Client: My target is a putative carboxymethylenebutenolidase from Synechocystis sp.: MTVDIKTTLVTIPNQNLQIAGYLAEPVAVGQYPVVIVIQEIFGVNSHIRDVTERVAKEGYVAIAPAIYQRQAPGFEEGYTPEGIEAGRKLKDQTSSAEILSDLEATIAYAQTLPNVKPEEVGLIGFCFGGWIVYLGASLPTVKATASFYGAGIPHWAPGTAEPPITYTDKIQGTLYAFFGLEDTSIPMADTEQIEQALTKYQVNHKIFRYPGADHGFFCDQRASYNAEAAADAWQKVKQLFQTELK

My starting antibody Fv is: VH: QVQLVQSGAEVKKPGSSVKVSCKASGYTFTSYYINWVRQAPGQGLEWMGGIIPIFGTANYAQKFQGRVTITADKSTSTAYMELSSLRSEDTAVYYCARDKYDFWSGYSGMDVWGQGTTVTVSS VL: QSVLTQPPSASGTPGQRVTISCSGSSSNIGSDTVNWYQQLPGTAPKLLIYDNNQRPSGVPDRFSGSKSGTSASLAISGLQSEDEADYYCAAWDDSLSGVVFGGGIKLTVL

Predicted structure:
Amino acid sequence: MTVDIKTTLVTIPNQNLQIAGYLAEPVAVGQYPVVIVIQEIFGVNSHIRDVTERVAKEGYVAIAPAIYQRQAPGFEEGYTPEGIEAGRKLKDQTSSAEILSDLEATIAYAQTLPNVKPEEVGLIGFCFGGWIVYLGASLPTVKATASFYGAGIPHWAPGTAEPPITYTDKIQGTLYAFFGLEDTSIPMADTEQIEQALTKYQVNHKIFRYPGADHGFFCDQRASYNAEAAADAWQKVKQLFQTELK
Amino acid sequence: QVQLVQSGAEVKKPGSSVKVSCKASGYTFTSYYINWVRQAPGQGLEWMGGIIPIFGTANYAQKFQGRVTITADKSTSTAYMELSSLRSEDTAVYYCARDKYDFWSGYSGMDVWGQGTTVTVSS
Amino acid sequence: QSVLTQPPSASGTPGQRVTISCSGSSSNIGSDTVNWYQQLPGTAPKLLIYDNNQRPSGVPDRFSGSKSGTSASLAISGLQSEDEADYYCAAWDDSLSGVVFGGGIKLTVL
């Protein structure tokens, strides 16, 4: 059962940085867990705002921080070849340490809101955001993580940082990872390495692999949308957050 | 084996249009950007545009904007380039070429080329 | 004219080292990687160098690429008669939102 929501553009302080954020929250008086929604390479665009609203409609305070605030304030692109190239270049300019710091700042900001339950933090992210939320799951306050088609988790990080898979031993919450079997940017071997790492360090987890689904299968604004995979994955996300965020 | 196989040569009159096909095999069609590049007789390579089937979007060189349409059919693993209002200057060999362009890696070069399609525009 | 500038021709003798230049701008070579293509007469171009200096499988190590600022170079050491071809540099251009090529350089092996 979905609830009425309101949306607000907010500013998330992190030391000297002012991070733009898209906030969606239930209108009804109450205390709600917080879910941080993490962008793809395209900034907080219409798809990420839609997901932020969908999460809020399930009874959460949802917030999407602008990951590219240092590199390109106000960056937002669609799925054109130009947008893909611009977003990819910005991804390569990020820093894992800055991303973790900005996630911590976003959690701290959310905890100042009067309608947020303290200590009840979830993450959901897509593509680059799937990579980011896997890394962010290492933060001790994170209880639930939904990582969608996160490329490069075993092998890639910006600069000289270690890939997110090396942080797996620090994950204390539950992590669900979602992959399409047709996604060549994330080979089957990568998904197996992730599963092996989660198992090795005894992280509570599930891996969902969708036959016929390609990268970006959750996004209904582009050609890769797979309605059956997206519907099933959304049910798993709702279940994860209902179970782990109280 | 990774292959791009193009449709056969065409002879066209000025003012008409041509649609060249590029059938892909041996790899996951949707993950790769398909470029269209032409080469007039005795001339260099000229990029016309491309499409990334996973997003379903195309971009075009400014010179061809309004005359070229690039599409992809995922069910047949085939890309198409249609050039309208043909002129004698459009006489060229037209190539499709795969670039491993995905959201993550970016452009890595056009690593697989079709055999080329000769289009001759004459009255 | 072409967005990337290459000399129209070059020549060398078997066994020599030849360097082929490509000049661009901050919107292309200065901000993106350079690729090189070899085109033998009557054939489709073939990728020779990608990501400034990487060789695809099957390309001999006598071919090497480099980039400095807004310029790139292709070097061919141990020149062989089968290296006689046209060579093109290419890069993504941010201001044009597309791929740009050099005008091509005809390499003659004497």
């Amino acid at each position: 059962m979905t609830v009425d929501i309101k949306t607000t553009l907010v500013t998330i302080p992190n030391q000297n940085l002012q991070i733009a954020g898209y906030l969606a929250e239930p209108v009804a008086v109450g205390q709600y867990p917080v879910v941080i929604v993490i962008q793809e390479i395209f900034g907080v665009n219409s798809h990420i705002r839609d997901v932020t609203e969908r999460v809020a409609k399930e009874g959460y305070v949802a917030i999407a921080p602008a990951i590219y605030q240092r590199q390109a304030p106000g960056f937002e692109e669609g799925y054109t070849p130009e947008g893909i190239e611009a977003g990819r270049k910005l991804k390569d300019q990020t820093s894992s340490a800055e991303i973790l710091s900005d996630l911590e700042a976003t959690i701290a900001y959310a905890q100042t809101l009067p309608n947020v339950k303290p200590e009840e933090v979830g993450l959901i992210g897509f593509c680059f955001g799937g990579w980011i939320v896997y890394l962010g799951a290492s933060l001790p306050t994170v209880k639930a993580t939904a990582s969608f088609y996160g490329a490069g988790i075993p092998h890639w990080a910006p600069g000289t940082a270690e890939p997110p898979i090396t942080y797996t031993d620090k994950i204390q919450g539950t992590l669900y990872a979602f992959f399409g079997l047709e996604d060549t940017s994330i080979p089957m071997a990568d998904t197996e390495q992730i599963e092996q790492a989660l198992t090795k360090y005894q992280v509570n987890h599930k891996i969902f692999r969708y036959p016929g689904a390609d990268h970006g299968f959750f996004c209904d604004q582009r050609a890769s949308y797979n309605a059956e995979a997206a519907a099933d994955a959304w049910q798993k996300v709702k279940q994860l957050f209902q179970t782990e965020l109280k | 084996q990774v292959q791009l196989v193009q449709s056969g040569a065409e002879v066209k009159k000025p003012g008409s249009s041509v649609k060249v096909s590029c059938k892909a095999s041996g790899y996951t069609f949707t993950s790769y950007y398909i470029n269209w590049v032409r080469q007039a007789p005795g001339q260099g390579l000229e990029w016309m545009g491309g499409i990334i089937p996973i997003f379903g979007t195309a971009n075009y060189a400014q010179k061809f904007q309004g005359r070229v349409t690039i599409t992809a059919d995922k069910s047949t693993s085939t890309a198409y380039m249609e050039l309208s209002s043909l002129r004698s200057e459009d006489t060229a060999v037209y190539y499709c070429a795969r670039d491993k362009y995905d959201f993550w890696s970016g452009y890595s070069g056009m690593d697989v080329w079709g055999q080329g399609t000769t289009v001759t525009v004459s009255s | 004219q072409s967005v990337l500038t290459q000399p129209p021709s070059a020549s060398g003798t078997p066994g020599q080292r030849v360097t082929i230049s490509c000049s661009g701008s901050s919107s292309n070579i200065g901000s993106d990687t350079v690729n090189w293509y070899q085109q033998l007469p009557g054939t489709a171009p073939k990728l020779l160098i990608y990501d400034n200096n990487q060789r695809p499988s099957g390309v001999p190590d006598r071919f090497s690429g480099s980039k400095s600022g807004t310029s790139a170079s292709l070097a061919i050491s141990g020149l062989q008669s089968e290296d006689e071809a046209d060579y093109y540099c290419a890069a993504w251009d941010d201001s044009l939102s597309g791929v740009v090529f050099g005008g091509g350089i005809k390499l003659t092996v004497l």

How does it sit?

Consultant: Every structure and binding outcome here is a prediction, with no measurement behind it. Numbering runs sequentially along each chain.

In CDR-H1, heavy-chain T30 and S31 hydrogen-bond to target D214 and T184, respectively. In CDR-H2, heavy-chain I54 lies against target D214, H215 and S224, and heavy-chain F55 against target F42, Y79, I84 and R222. In CDR-H3, heavy-chain F103 meets target I84 and H215, while heavy-chain W104 nestles among target residues including K91, F128 and W156. Light-chain D32 and D94 form salt bridges with target K89.

Client: Is binding diminished in the heavy-chain S31N design?

Consultant: No, it is predicted to be undiminished. The longer amide keeps the hydrogen bond to target T184 and adds one to D214. Elsewhere, contacts are gained at target T80 and P81 and lost at E82 and E85, which may even out. The start remains the current lead.

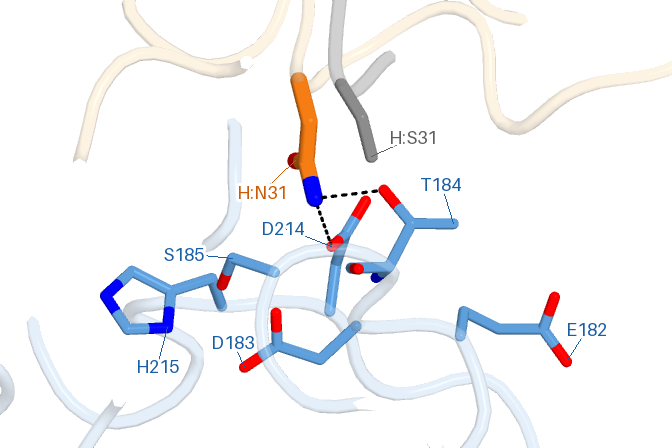
Heavy-chain S31N near target T184, S185 and D214, with the old side chain gray, the new one orange and target residues blue. Dashes in these pictures mark polar contacts in a single prediction; the text counts only contacts that most of the models share.

Client: Rate heavy-chain S31N/Y101T/D102E as a modification.

Consultant: Very harmful, most likely, with no reliable pose predicted. In the current lead, heavy-chain Y101 has no steady target contact and D102 grazes target S185. Since S31N alone is neutral, suspicion falls on the CDR-H3 substitutions; perhaps the longer glutamate fits poorly.

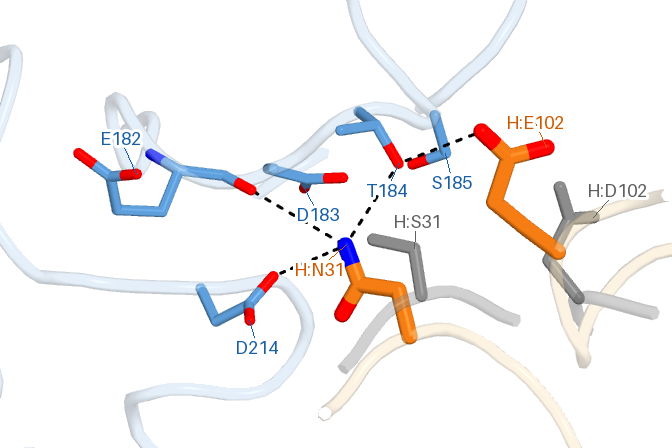
Heavy-chain S31N/D102E with target T184, S185 and D214.

Client: After heavy-chain Y101D/S105D, does binding go down?

Consultant: Yes, predicted binding goes down, and the pose becomes uncertain. Heavy-chain S105 only brushes target R88 beforehand, and heavy-chain Y101 has no regular partner. An aspartate near arginine might look attractive, but this pair of added charges brings no benefit, and the contacts don't say why.

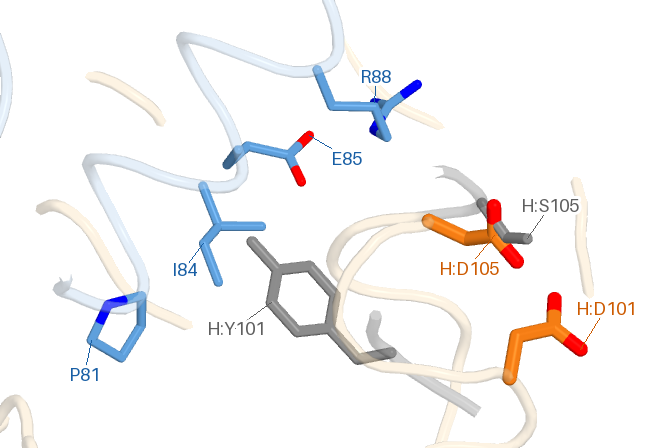
Heavy-chain Y101D/S105D with target P81, I84, E85 and R88.

Client: Heavy-chain Y27G/S31N: keep or toss?

Consultant: Keep; predicted binding improves greatly, making this the current lead. Heavy-chain N31 now hydrogen-bonds to target S185 as well as T184. Heavy-chain D102 also bonds to target S185, and heavy-chain F103 reaches target I41, although heavy-chain Y107 loses its packing against target E85.

Heavy-chain position 27 has no steady contact before or after. Because S31N alone ties, the glycine appears to matter, possibly by letting CDR-H1 settle differently.

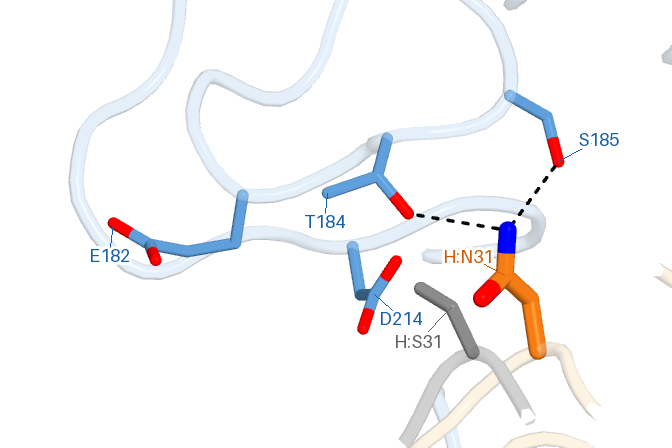
Heavy-chain S31N with target E182, T184, S185 and D214.

Client: True or false: heavy-chain A58Y/N59Y/W104D/S105E would outperform the current lead.

Consultant: False, it is expected to underperform badly, with no dependable pose. Heavy-chain W104 ordinarily spreads its ring across target K91, C127, F128, A151 and W156, a largely nonpolar pocket that should suit aspartate poorly. Heavy-chain N59 also gives up the amide that bonds to target E82, while heavy-chain A58 and S105 are marginal contacts. No single substitution can take the blame.

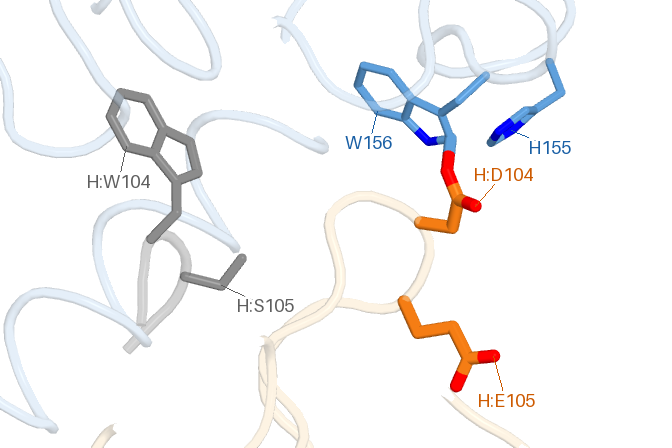
Heavy-chain W104D/S105E with target H155 and W156, the old binder overlaid on the new pose.

Client: Is binding diminished with heavy-chain T30S/N31S/Y101T/Y107W?

Consultant: No, it is predicted to be enhanced, and this becomes the current lead. Heavy-chain S30 keeps a hydroxyl and the bond to target D214. Heavy-chain S31 holds target T184 but lets go of S185. Heavy-chain W107 merely skims target E85 and R88, losing the tyrosine's backbone bond to E85, and heavy-chain position 101 still has no steady contact. These contacts don't explain the gain.

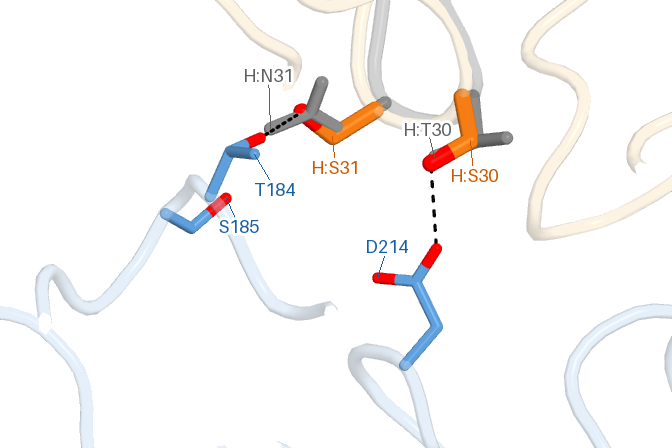
Heavy-chain T30S/N31S with target T184, S185 and D214.

Client: How would you rate heavy-chain D102H/W104G/W107K?

Consultant: Most likely very harmful; no convincing pose emerges. The design removes both the carboxylate that bonds to target S185 and the ring lying against target F128 and W156. Glycine leaves nothing to fill that pocket. Those losses plausibly matter more than the light contact of heavy-chain W107, though the effects aren't separated.

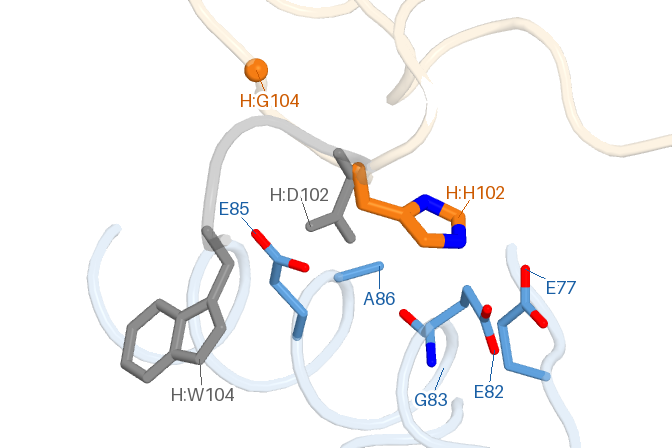
Heavy-chain D102H/W104G with target E77, E82 and E85, the old binder overlaid on the new pose.

Client: Does binding drop after heavy-chain F55W/G56M/D102S/G106W?

Consultant: Yes, it drops sharply in the prediction, and the placement is unreliable. Heavy-chain F55 fits among target F42, Y79, I84 and R222, where tryptophan may be too large. Both glycines lie close to the target, heavy-chain G56 by A223 and G106 by E85 and R88, so added bulk could crowd the interface or distort the loops. The carboxylate partnering target S185 goes too.

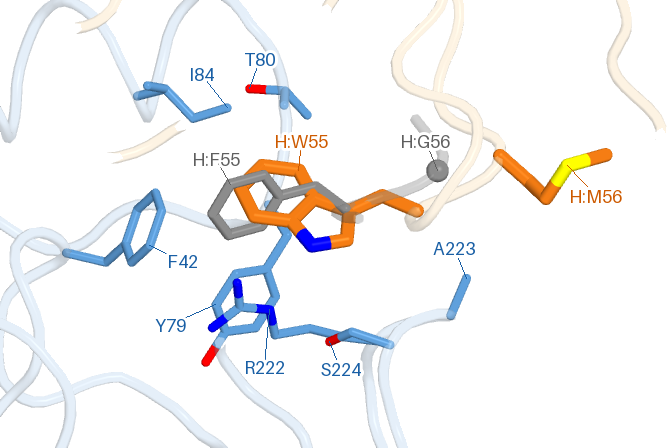
Heavy-chain F55W/G56M with target F42, Y79, I84, R222 and A223.

Client: Heavy-chain T57N/W107Y: keep or toss, binding-wise?

Consultant: Toss; computed binding worsens. Heavy-chain N57 touches target Y79 as well as the threonine's partner, T80. Heavy-chain Y107 still grazes target E85 but no longer R88. Such small shifts offer no clear explanation.

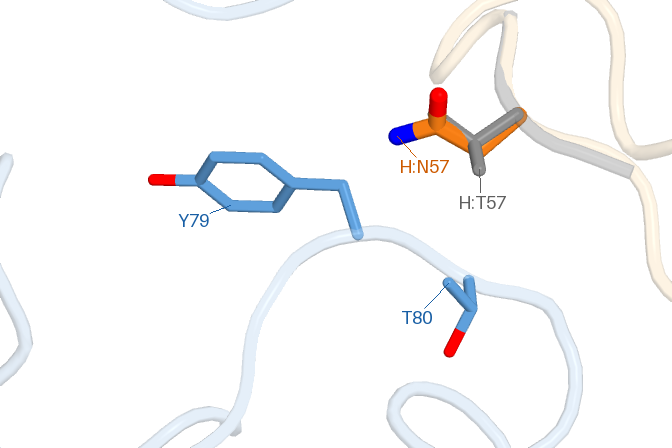
Heavy-chain T57N with target Y79 and T80.

Client: True or false: heavy-chain S31N/K100R/W107Y with light-chain V99Y would beat the current lead.

Consultant: True, it is predicted to bind better and becomes the current lead. Heavy-chain N31 regains the bond to target S185. Heavy-chain Y107 now rests against target P81 and E85 and hydrogen-bonds to the P81 backbone, a good use of a hydroxyl-bearing ring.

Heavy-chain R100 and light-chain Y99, like their predecessors, make no steady target contact. They might help position the loop, since W107Y makes no such bond in the previous design, but credit belongs to the combination.

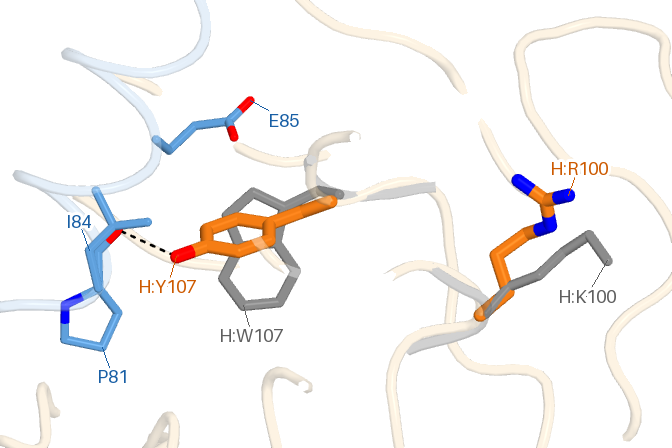
Heavy-chain K100R/W107Y with target P81, I84 and E85.

Client: Does heavy-chain S30N/R100K diminish binding?

Consultant: No, modelled binding is about the same, so the current lead stays. Asparagine bonds to target D214 just as serine does, and heavy-chain position 100 remains without a steady partner. An added bond from heavy-chain K74 to the target A223 backbone brings no evident advantage.

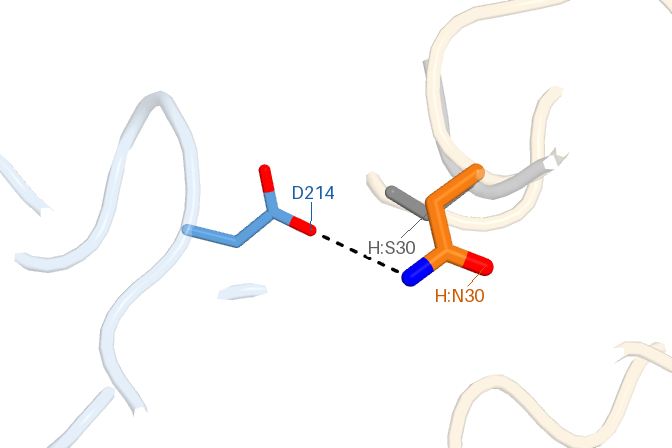
Heavy-chain S30N with target D214.

Client: Rate heavy-chain R100K with light-chain D51E.

Consultant: Neutral, most likely, leaving the current lead in place. Both substitutions preserve charge, and neither position consistently touches the target before or after, which fits the unchanged prediction.

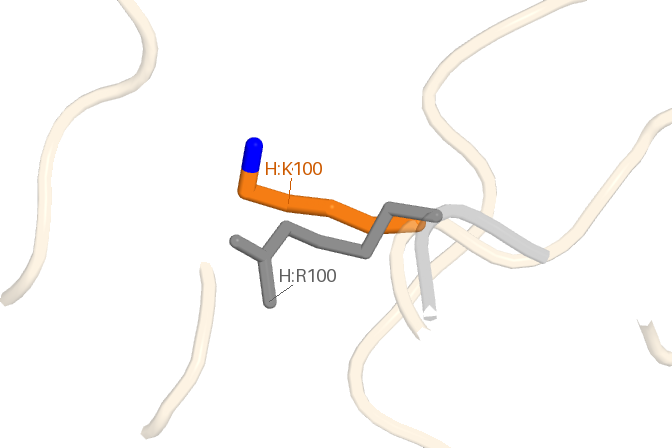
Heavy-chain R100K, with no target residue near enough to draw.

Client: After heavy-chain R100K/W104F, is binding going down?

Consultant: Yes, slightly, as modelled. Heavy-chain F104 keeps the backbone bond to target K91 and the packing against K91, C127 and A151, but no longer reaches F128 or W156. Heavy-chain F103 also loses target C127. Since R100K appears in both preceding ties, the smaller ring is the likelier cause.

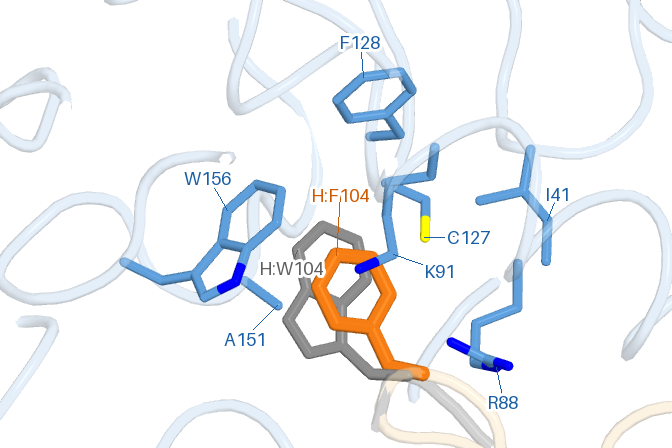
Heavy-chain W104F with target K91, C127, F128, A151 and W156.

Client: Keep or toss heavy-chain R100K/F103W/W104Y?

Consultant: Toss; predicted binding worsens slightly. Heavy-chain W103 retains target I84 and H215 and gains a backbone bond to R88, but loses I41 and C127. Heavy-chain Y104 loses target F128 and W156 and the bond to K91. Contacts also shift in CDR-H2, and heavy-chain N31 releases target S185. These alternative rings seem to fit, only less fully.

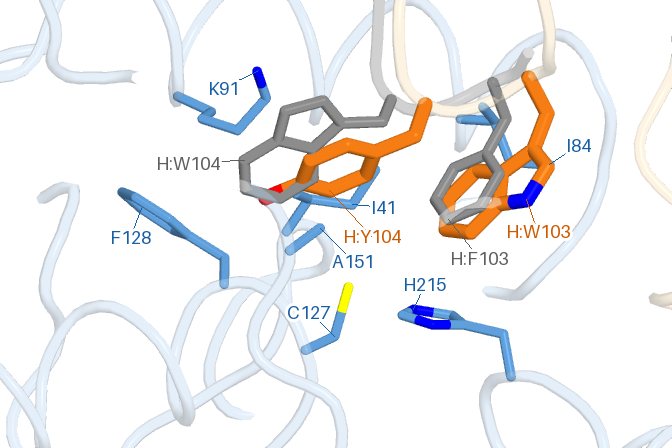
Heavy-chain F103W/W104Y with target I41, I84, K91, C127, F128 and H215.

Client: Which design comes out best overall?

Consultant: The one carrying heavy-chain Y27G/T30S/S31N/K100R/Y101T and light-chain V99Y relative to the start. It is predicted to bind far better than the start, with a confidently modelled interface: VH: QVQLVQSGAEVKKPGSSVKVSCKASGGTFSNYYINWVRQAPGQGLEWMGGIIPIFGTANYAQKFQGRVTITADKSTSTAYMELSSLRSEDTAVYYCARDRTDFWSGYSGMDVWGQGTTVTVSS VL: QSVLTQPPSASGTPGQRVTISCSGSSSNIGSDTVNWYQQLPGTAPKLLIYDNNQRPSGVPDRFSGSKSGTSASLAISGLQSEDEADYYCAAWDDSLSGYVFGGGIKLTVL

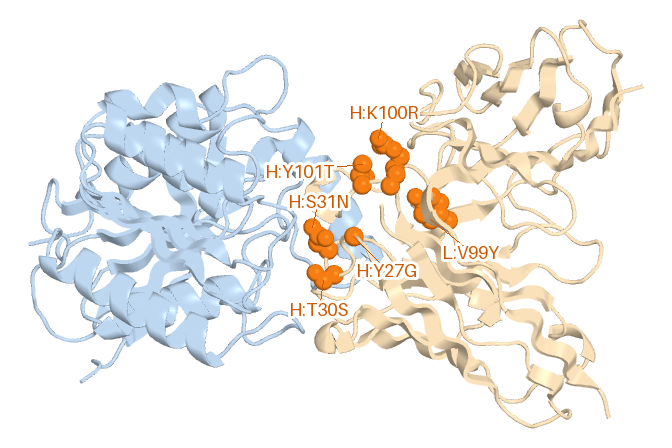
The whole final complex, with the target pale blue, the binder pale orange and side chains that differ from the start as orange spheres.

Client: So what does this target want from a binder?

Consultant: The predictions favor a hydrophobic core on the heavy chain: I54 against target H215 and S224, F55 against target F42 and Y79, F103 against target I41 and I84, and W104 reaching target F128 and W156. Designs with smaller aromatics at 104 fall only slightly behind.

Around that core they favor hydrogen bonding. On the heavy chain, that means a small polar residue at 30 for target D214, asparagine or serine at 31 for target T184, N59 for target E82, D102 for target S185, and Y107 for target P81, though tryptophan at 107 also appears in an improved design. Light-chain D32 and D94 complement target K89, but are never varied.

They disfavor combinations that strip the ring from heavy-chain 104, replace heavy-chain D102, add negative charge to CDR-H3 or load CDR-H2 with bulk. Those warnings come from grouped substitutions, as do all the gains, so judge each substitution together with its companions, including those that don't touch the target.